# Side-chain replacements in an antibody Fv against a Roadblock/LAMTOR2 domain protein

The target is a Roadblock/LAMTOR2 domain-containing protein, and the sequence used here may be just one domain of it. The site covers several strands, the loops around them and one side of a helix near the N-terminus.

Target sequence: MQETLDALREIPHVISVEFLDKENNNTGLSFQQLSALLNKKSRLTLIGNEGCAVFFENKSSIFLVRTEANVNLGAIDLLIDSLKKRA

Starting antibody Fv: VH: QVQLVQSGAEVKKPGASVKVSCKASGYTFTDYPMHWVRQAPGQGLEWMGRIYPYDGYTKYAPRLQDRVTMTRDTSTSTVYMELSSLRSEDTAVYYCARGEYDGLFGAIGFAYWGQGTTVTVSS VL: DVVMTQSPLSLPVTLGQPASISCKSSQSLLHSRGNAYFNWFQQRPGQSPRRLIYKASTRASGVPDRFSGSGSGTDFTLKISRVEAEDVGVYYCMQRFNHLYTFGQGTRLEIK

Predicted starting complex, target first:
């Protein structure tokens, strides 16, 4: 887990990788709203003019990757998918 | 509201180390990164690095990464910056500053700054 | 690596007159969306820096509307429509690029 989070943080144009829970949530959305957006999916990617937000769930935790607009989303997807193979 | 209170001034000899603290209050400490920025006398601002208090992950400016260490204590909501092998050119005011996010996207600079800690390195 | 160059480095201004400060990045923010990582700071004499502008043009809370920011790509400008005595200080631009933060060298604004 931590190795994958650290690798995500080193991808060019990644701004941050956040752990989201009831106590650590700087998104402006409640944990319940985040869970509803995922809708039982393991990942959700939002693409905006200012950048991307990639939400993923692993073992009942929700994580957020904030990125610049020019990030390699494929590299992010590959690292997140590696967590599923470890389940 | 949000306050960042730093430790007091330090006088050090060349070759020593200094550890500056920054105590945060008025927000959830683990929600935001903490940056360190220094300013030599009569000079501009220099970014030193940042720490994510939730898990302690750090990123340092390449010029300083061999000598700087940032840590945190979540029980006291305090971050620390330690600079080793001090030289006279490390004489500066050292600031902590809280990073900020704009909702789901982007970093938007440093909204809150500590009062600064003067470190003087002299023989 | 990214270098942020400000001009002028010293800016004497008459009270009530406009002031303009330029900041140029050595690397292009190829998309206008890169403006999200461009900031202006003010440092009054003897004080900590204060955020003025973020996202190149958005004023931070509590900043008077006489301050405005503009620009994109490599060229950014901070304008003060009417300089007041309290505006004396040093102004810094800052950019985040490739996980690192870089400040300009500063522009000292003085009342002449």
């Amino acid at each position: 887990m931590q190795e994958t989070l650290d690798a995500l943080r080193e991808i060019p144009h990644v701004i941050s990788v956040e752990f989201l829970d009831k106590e650590n949530n700087n998104t402006g959305l409640s944990f319940q709203q985040l869970s509803a957006l995922l809708n039982k999916k393991s990942r959700l990617t939002l693409i905006g003019n200012e950048g991307c937000a990639v939400f993923f769930e692993n073992k009942s935790s929700i994580f957020l990757v904030r990125t610049e607009a020019n990030v390699n989303l494929g590299a992010i997807d590959l690292l997140i998918d590696s967590l599923k193979k470890r389940a | 509201q949000v306050q960042l209170v730093q430790s007091g001034a330090e006088v050090k000899k060349p070759g020593a180390s200094v550890k500056v603290s920054c105590k945060a209050s008025g927000y959830t400490f683990t929600d935001y990164p903490m940056h360190w920025v220094r300013q030599a006398p009569g000079q501009g601002l220099e970014w030193m690095g940042r720490i994510y208090p939730y898990d302690g992950y750090t990123k340092y400016a390449p010029r300083l990464q061999d000598r700087v260490t940032m840590t945190r204590d979540t029980s006291t909501s305090t971050v620390y910056m330690e600079l080793s092998s001090l030289r006279s050119e490390d004489t500066a005011v050292y600031y902590c500053a809280r990073g900020e996010y704009d909702g789901l996207f982007g970093a938007i600079g440093f909204a809150y700054w500590g009062q600064g800690t003067t470190v003087t390195v002299s023989s | 690596d990214v270098v942020m160059t400000q001009s002028p480095l010293s800016l004497p201004v008459t009270l009530g007159q406009p002031a303009s400060i330029s900041c140029k990045s050595s690397q292009s923010l190829l998309h206008s969306r890169g403006n999200a990582y461009f900031n202006w700071f003010q440092q009054r004499p003897g004080q900590s820096p204060r955020r003025l502008i973020y996202k190149a043009s958005t004023r931070a809370s509590g900043v008077p509307d006489r301050f405005s920011g503009s620009g994109s790509g490599t060229d950014f400008t901070l304008k003060i429509s009417r300089v007041e005595a309290e505006d004396v200080g040093v102004y810094y631009c800052m950019q985040r690029f490739n996980h690192l933060y870089t400040f300009g060298q500063g522009t000292r604004l003085e009342i002449k």

Nothing here is measured: all structures and effects on binding come from a structure prediction model. Numbering runs sequentially along each chain. Each variant is compared with the parent sequence, meaning the best design so far, and a replacement is carried forward only where stated.

## Heavy-chain CDR-H1 and CDR-H2

Heavy-chain D31R replaces an aspartate that rests against target N24 and hydrogen bonds to the backbone of N25, while its own backbone bonds to N26. The replacement is predicted to weaken binding. The model gives no reliable placement for the variant, so there are no new contacts to inspect. A long, positively charged side chain may fit poorly against this asparagine-rich loop.

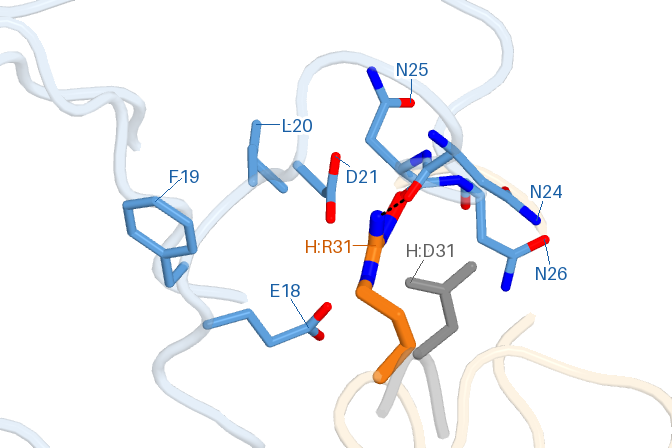
Heavy-chain D31R, with the old side chain in gray, the new one in orange and target residues including N24, N25 and N26 in blue. The close-ups each come from a single predicted structure, whose polar contacts are dashed; only those that persist from model to model count as bonds in the text.

Heavy-chain Y57W changes a tyrosine that lies against D6 and R9 of the target helix and hydrogen bonds to E10. By the model, this variant is less likely to bind. Its docking is uncertain, but tryptophan is bulkier and has no hydroxyl, so an aromatic ring alone is probably not enough here.

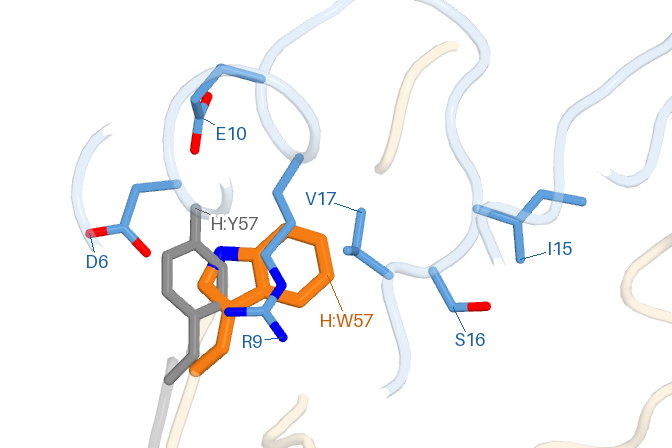
Heavy-chain Y57W beside target D6, R9 and E10.

Heavy-chain Y54Q puts glutamine in place of a tyrosine that touches target F19. This is predicted to improve binding, and the variant becomes the parent sequence. Glutamine keeps the F19 contact and adds a hydrogen bond to its backbone, although heavy-chain Y101 loses its bond to target E18. An amide is a natural partner for exposed strand backbone, which may explain the gain.

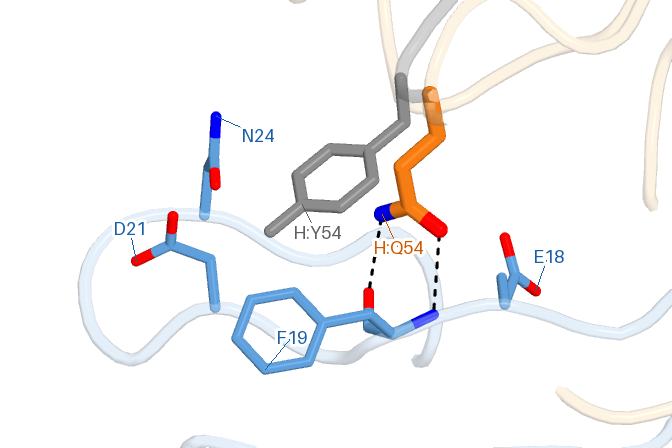
Heavy-chain Y54Q with target E18, F19, D21 and N24.

## Heavy-chain tyrosines facing the strands and helix

In the new parent sequence, heavy-chain Y101 contacts target I15, S16 and R66, and Y101D turns it into aspartate. Binding is predicted to be much weaker. No dependable complex emerges. Although an acid could in principle pair with R66, a short charged group probably cannot cover the strand surface as the ring does.

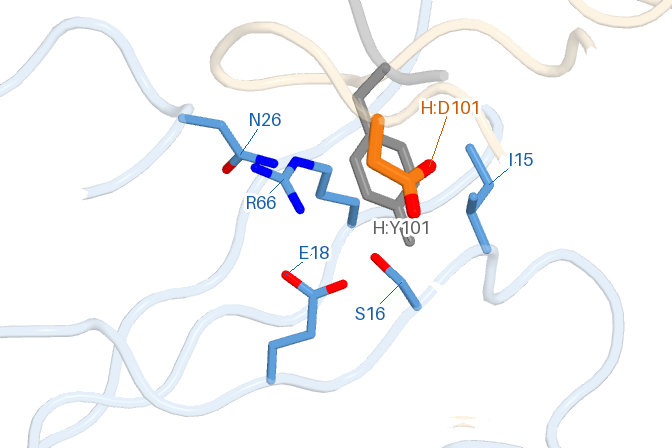
Heavy-chain Y101D near target I15, S16, E18 and R66.

Heavy-chain Y57Q swaps the tyrosine on target D6, R9 and E10 for a flexible amide. The model makes this variant far less likely to bind and cannot place it with confidence. Glutamine can still form hydrogen bonds, which suggests that the flat ring against the helix also matters.

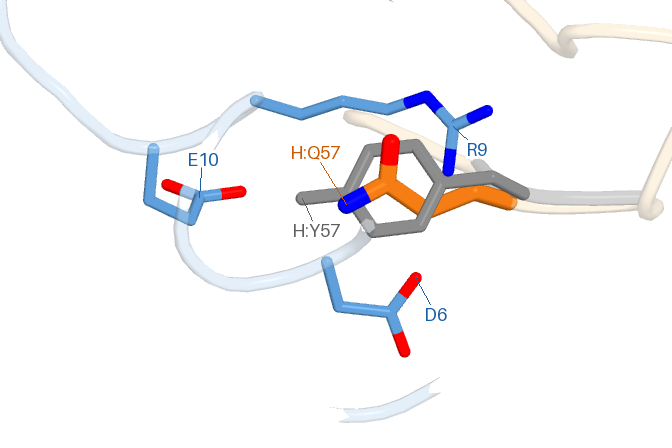
Heavy-chain Y57Q facing target D6, R9 and E10.

## The light chain around target I15 and E68

Light-chain Y37F removes the hydroxyl from a tyrosine that touches target I15. Predicted binding is about the same, so tyrosine stays. Phenylalanine contacts both I15 and E68, while heavy-chain D55 loses contact with target Q2. The hydroxyl seems to add little in this parent sequence.

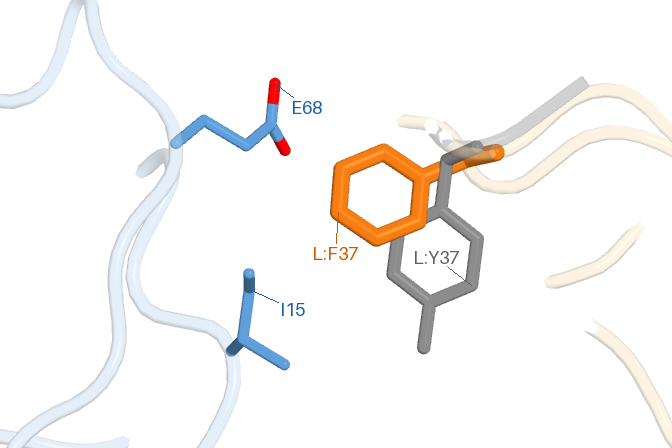
Light-chain Y37F with target I15 and E68.

Light-chain R96M replaces an arginine that forms a salt bridge with target E68, hydrogen bonds to the backbone of V14 and leans on I15. The variant is about as likely to bind as the parent sequence, by the model. Methionine only grazes E68, and the contact between heavy-chain D55 and target Q2 goes. However, light-chain H31 now reaches target E50 and A69, and light-chain F97 reaches target H13, which may offset the losses.

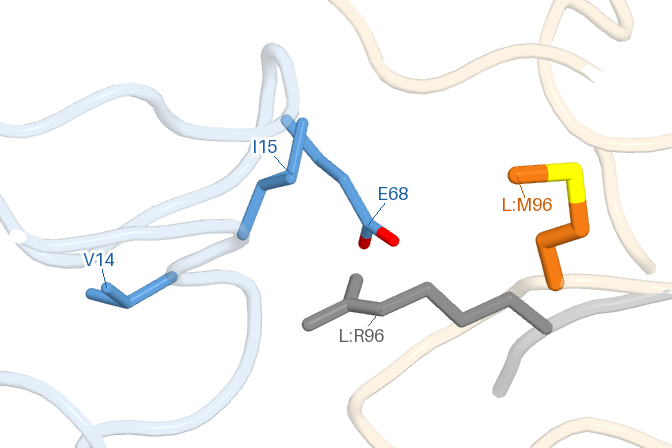
Light-chain R96M beside target V14, I15 and E68.

## CDR-H3 on the target's strands

Heavy-chain L104A shortens a leucine that sits against target T27 and F55 and bonds through its backbone to R66. Predicted binding hardly changes. Alanine still touches T27 and makes a backbone-to-backbone hydrogen bond with it, while the F55 and R66 contacts disappear, as does that of heavy-chain D55 with target Q2. The full bulk of leucine appears dispensable.

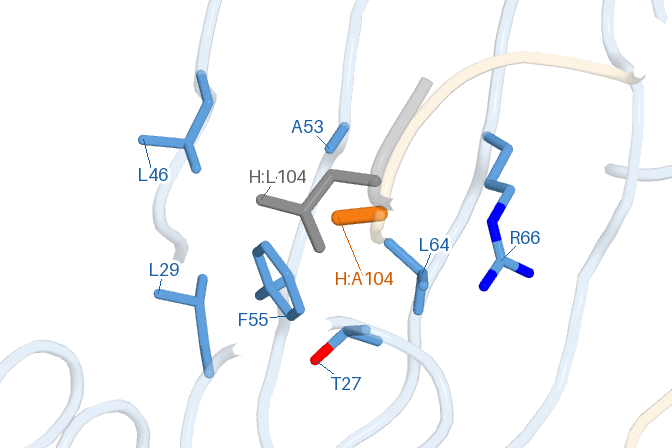
Heavy-chain L104A among target T27, F55 and R66.

Heavy-chain F105T exchanges the phenylalanine lying over target G51, C52 and A53 for threonine. This is predicted to impair binding. Threonine touches the same residues, and heavy-chain L104 even gains target A53, so the contacts alone do not explain the result. Perhaps a broad nonpolar ring covers these small residues better.

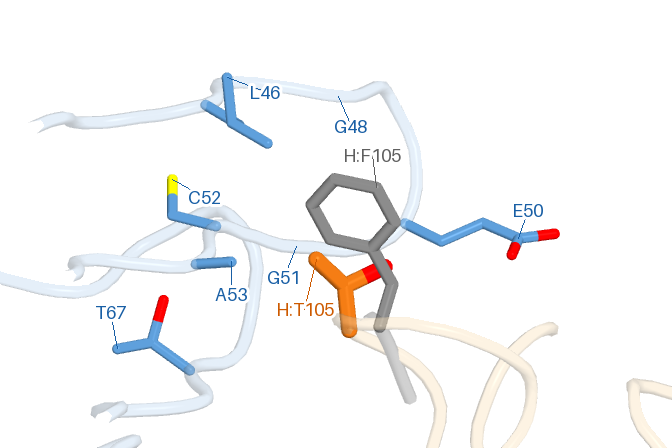
Heavy-chain F105T over target L46, G48, G51, C52 and A53.

Heavy-chain L104D introduces an acid where leucine meets target T27 and F55. The variant is far less likely to bind, by the model, and has no trustworthy docked arrangement. Since alanine is tolerated, lost bulk is an unlikely cause. The cost of burying a carboxylate beside F55 fits both results better.

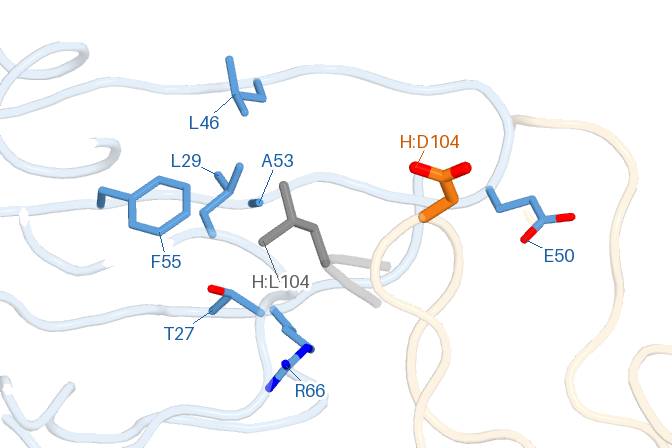
Heavy-chain L104D, laid onto the pose of the parent sequence, with target T27, L46, F55 and R66.

Heavy-chain Y101K places lysine where the ring contacts target I15, S16 and R66. It is predicted to impair binding severely, and the model does not settle on a complex. With both charges faring badly, the likely requirement is a large, uncharged side chain.

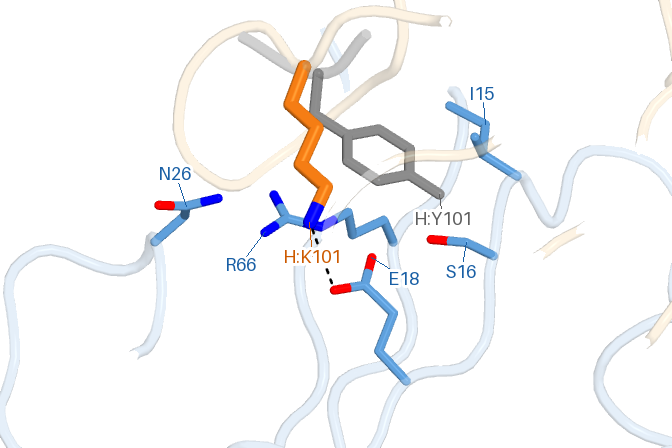
Heavy-chain Y101K near target I15, S16, E18 and R66.

## The target's asparagine loop and helix

Heavy-chain Y32N replaces a tyrosine that rests on target N26. The prediction for binding is essentially unchanged. Asparagine makes no consistent contact with the target. Elsewhere, heavy-chain L104 gains target A53 but loses its backbone bond to R66, and heavy-chain D55 leaves target Q2. This ring appears to be peripheral.

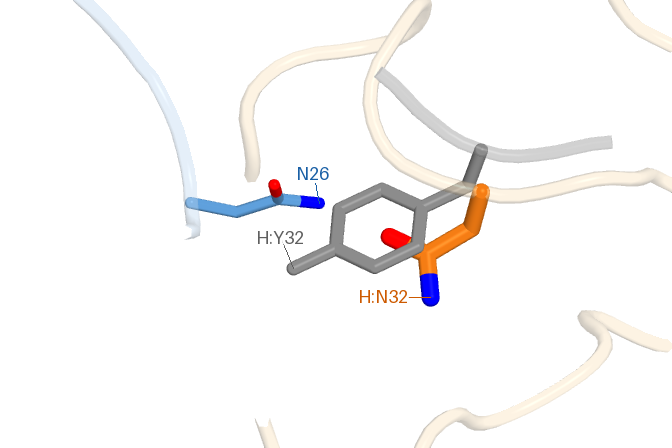
Heavy-chain Y32N next to target N26.

Heavy-chain Y57P substitutes proline for the tyrosine spanning target D6, R9 and E10. Binding is predicted to weaken sharply, with no convincing placement of the Fv. Proline removes both ring and hydroxyl and may also distort the loop, though the glutamine result suggests that losing tyrosine is reason enough.

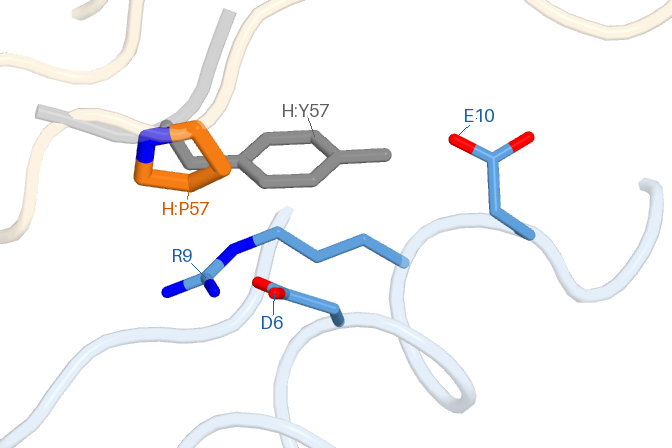
Heavy-chain Y57P with target D6, R9 and E10.

Light-chain H99V changes a histidine that touches target E10 and hydrogen bonds to the backbones of E10 and I11. The replacement is predicted to strengthen binding and joins heavy-chain Y54Q in the parent sequence. Valine sits against target I15, and its backbone bonds to E68.

The surrounding interface shifts too. Heavy-chain F105 gains target I47, light-chain Y37 bonds to the backbone of target A69, and light-chain F97 meets target H13. In exchange, heavy-chain K59 loses its salt bridge with target E10, and heavy-chain D55 and Y101 lose target Q2 and S16, respectively. A compact nonpolar side chain on I15 may let the Fv settle better against the strands and loops.

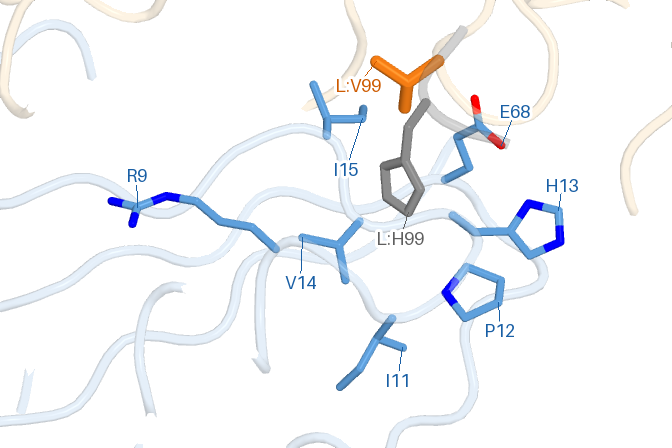
Light-chain H99V with target I11, H13, V14, I15 and E68.

## Heavy-chain loops along the polar parts of the site

Heavy-chain G103D adds a side chain to a glycine whose backbone hydrogen bonds to target R66. By the model, the variant is less likely to bind. The backbone bond survives, but the aspartate lies close to target E50, and heavy-chain Y57 loses contact with target D6. Heavy-chain D102 is already near E50, so added charge repulsion is a plausible cause.

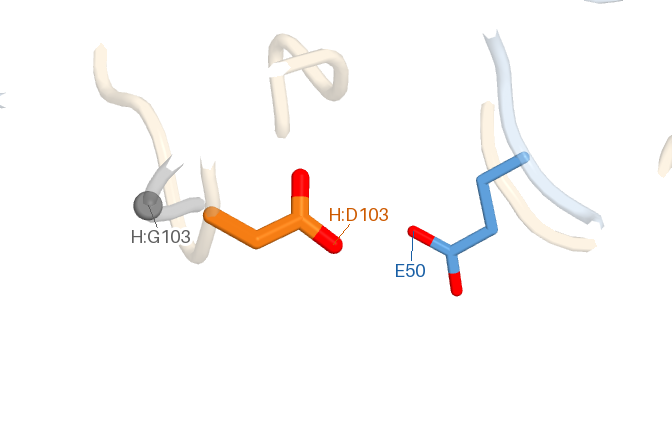
Heavy-chain G103D and target E50.

Heavy-chain D31H replaces the aspartate that, in this parent sequence, touches target N26 and bonds to it through its own backbone. Predicted binding stays level. Histidine keeps the backbone bond, contacts target N24 and N25, and hydrogen bonds to D21. Meanwhile, target E50 loses both its salt bridge with light-chain K55 and its unfavorable closeness to heavy-chain D102, so gains and losses may cancel.

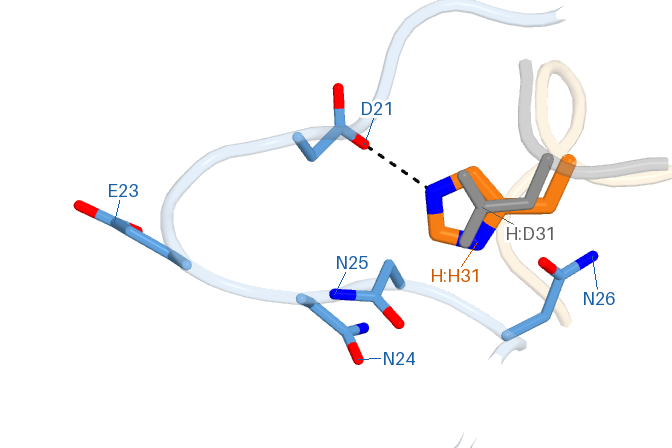
Heavy-chain D31H beside target D21, N24, N25 and N26.

Heavy-chain D31E lengthens the same aspartate on target N26 by a methylene group. The model sees no appreciable change in binding. Glutamate touches target N24 and N26, bonds to the backbone of N25 and retains the backbone bond to N26. Aspartate, histidine and glutamate all share that last bond, which may explain the tolerance, although it does not extend to arginine in the starting design.

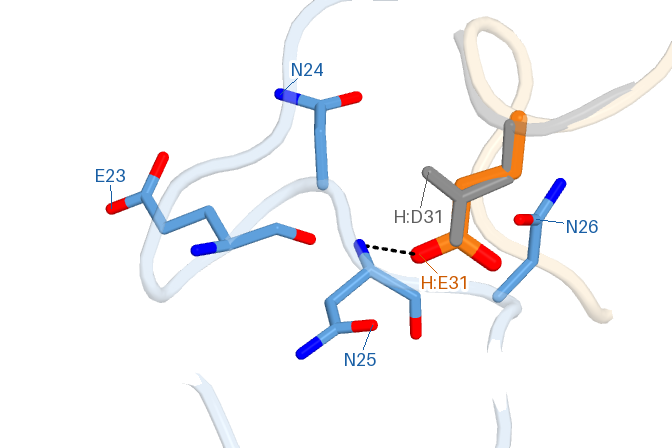
Heavy-chain D31E beside target E23, N24, N25 and N26.

Heavy-chain Y52E puts glutamate in place of a tyrosine that has no persistent target contact in the parent sequence. This is predicted to improve binding, and the replacement is kept. Glutamate forms a salt bridge with target R9, lies against R9 and S16, and hydrogen bonds to the backbone of V17. The acid probably works here because both a positive charge and a backbone partner are within reach.

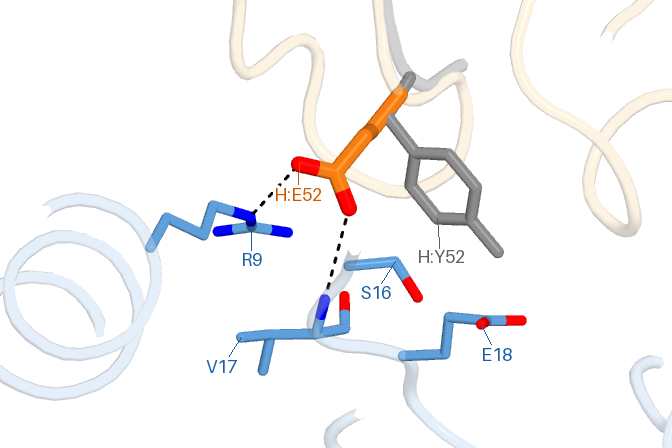
Heavy-chain Y52E with target R9, S16, V17 and E18.

## The whole interface

The best design combines heavy-chain Y52E and Y54Q with light-chain H99V. By the model, it is far more likely to bind than the starting Fv, and its interface is predicted with confidence.

Its sequence: VH: QVQLVQSGAEVKKPGASVKVSCKASGYTFTDYPMHWVRQAPGQGLEWMGRIEPQDGYTKYAPRLQDRVTMTRDTSTSTVYMELSSLRSEDTAVYYCARGEYDGLFGAIGFAYWGQGTTVTVSS VL: DVVMTQSPLSLPVTLGQPASISCKSSQSLLHSRGNAYFNWFQQRPGQSPRRLIYKASTRASGVPDRFSGSGSGTDFTLKISRVEAEDVGVYYCMQRFNVLYTFGQGTRLEIK

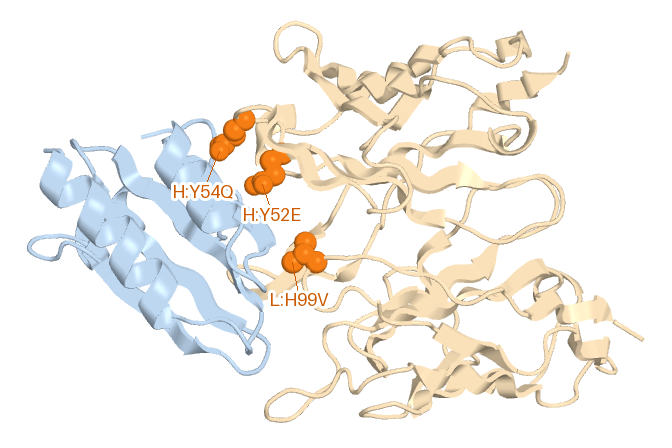
The whole final complex, with the target in pale blue, the binder in pale orange and side chains that differ from the start as orange spheres.

The predictions favor aromatic residues at three positions: heavy-chain Y57 on the target helix, heavy-chain Y101 against target R66, and heavy-chain F105 over target G51 to A53. At heavy-chain 57, even tryptophan is a poor substitute. They also favor polar groups with specific partners, namely glutamate at heavy-chain 52 for target R9 and the V17 backbone, and glutamine at heavy-chain 54 for the target F19 backbone. At light-chain 99, a small hydrophobic residue suits target I15.

There is more freedom at heavy-chain 31 and 32 and light-chain 37 and 96, and heavy-chain 104 accepts either leucine or alanine. The predictions argue against either charge at heavy-chain 101, an acid at heavy-chain 103 or 104, and arginine at heavy-chain 31.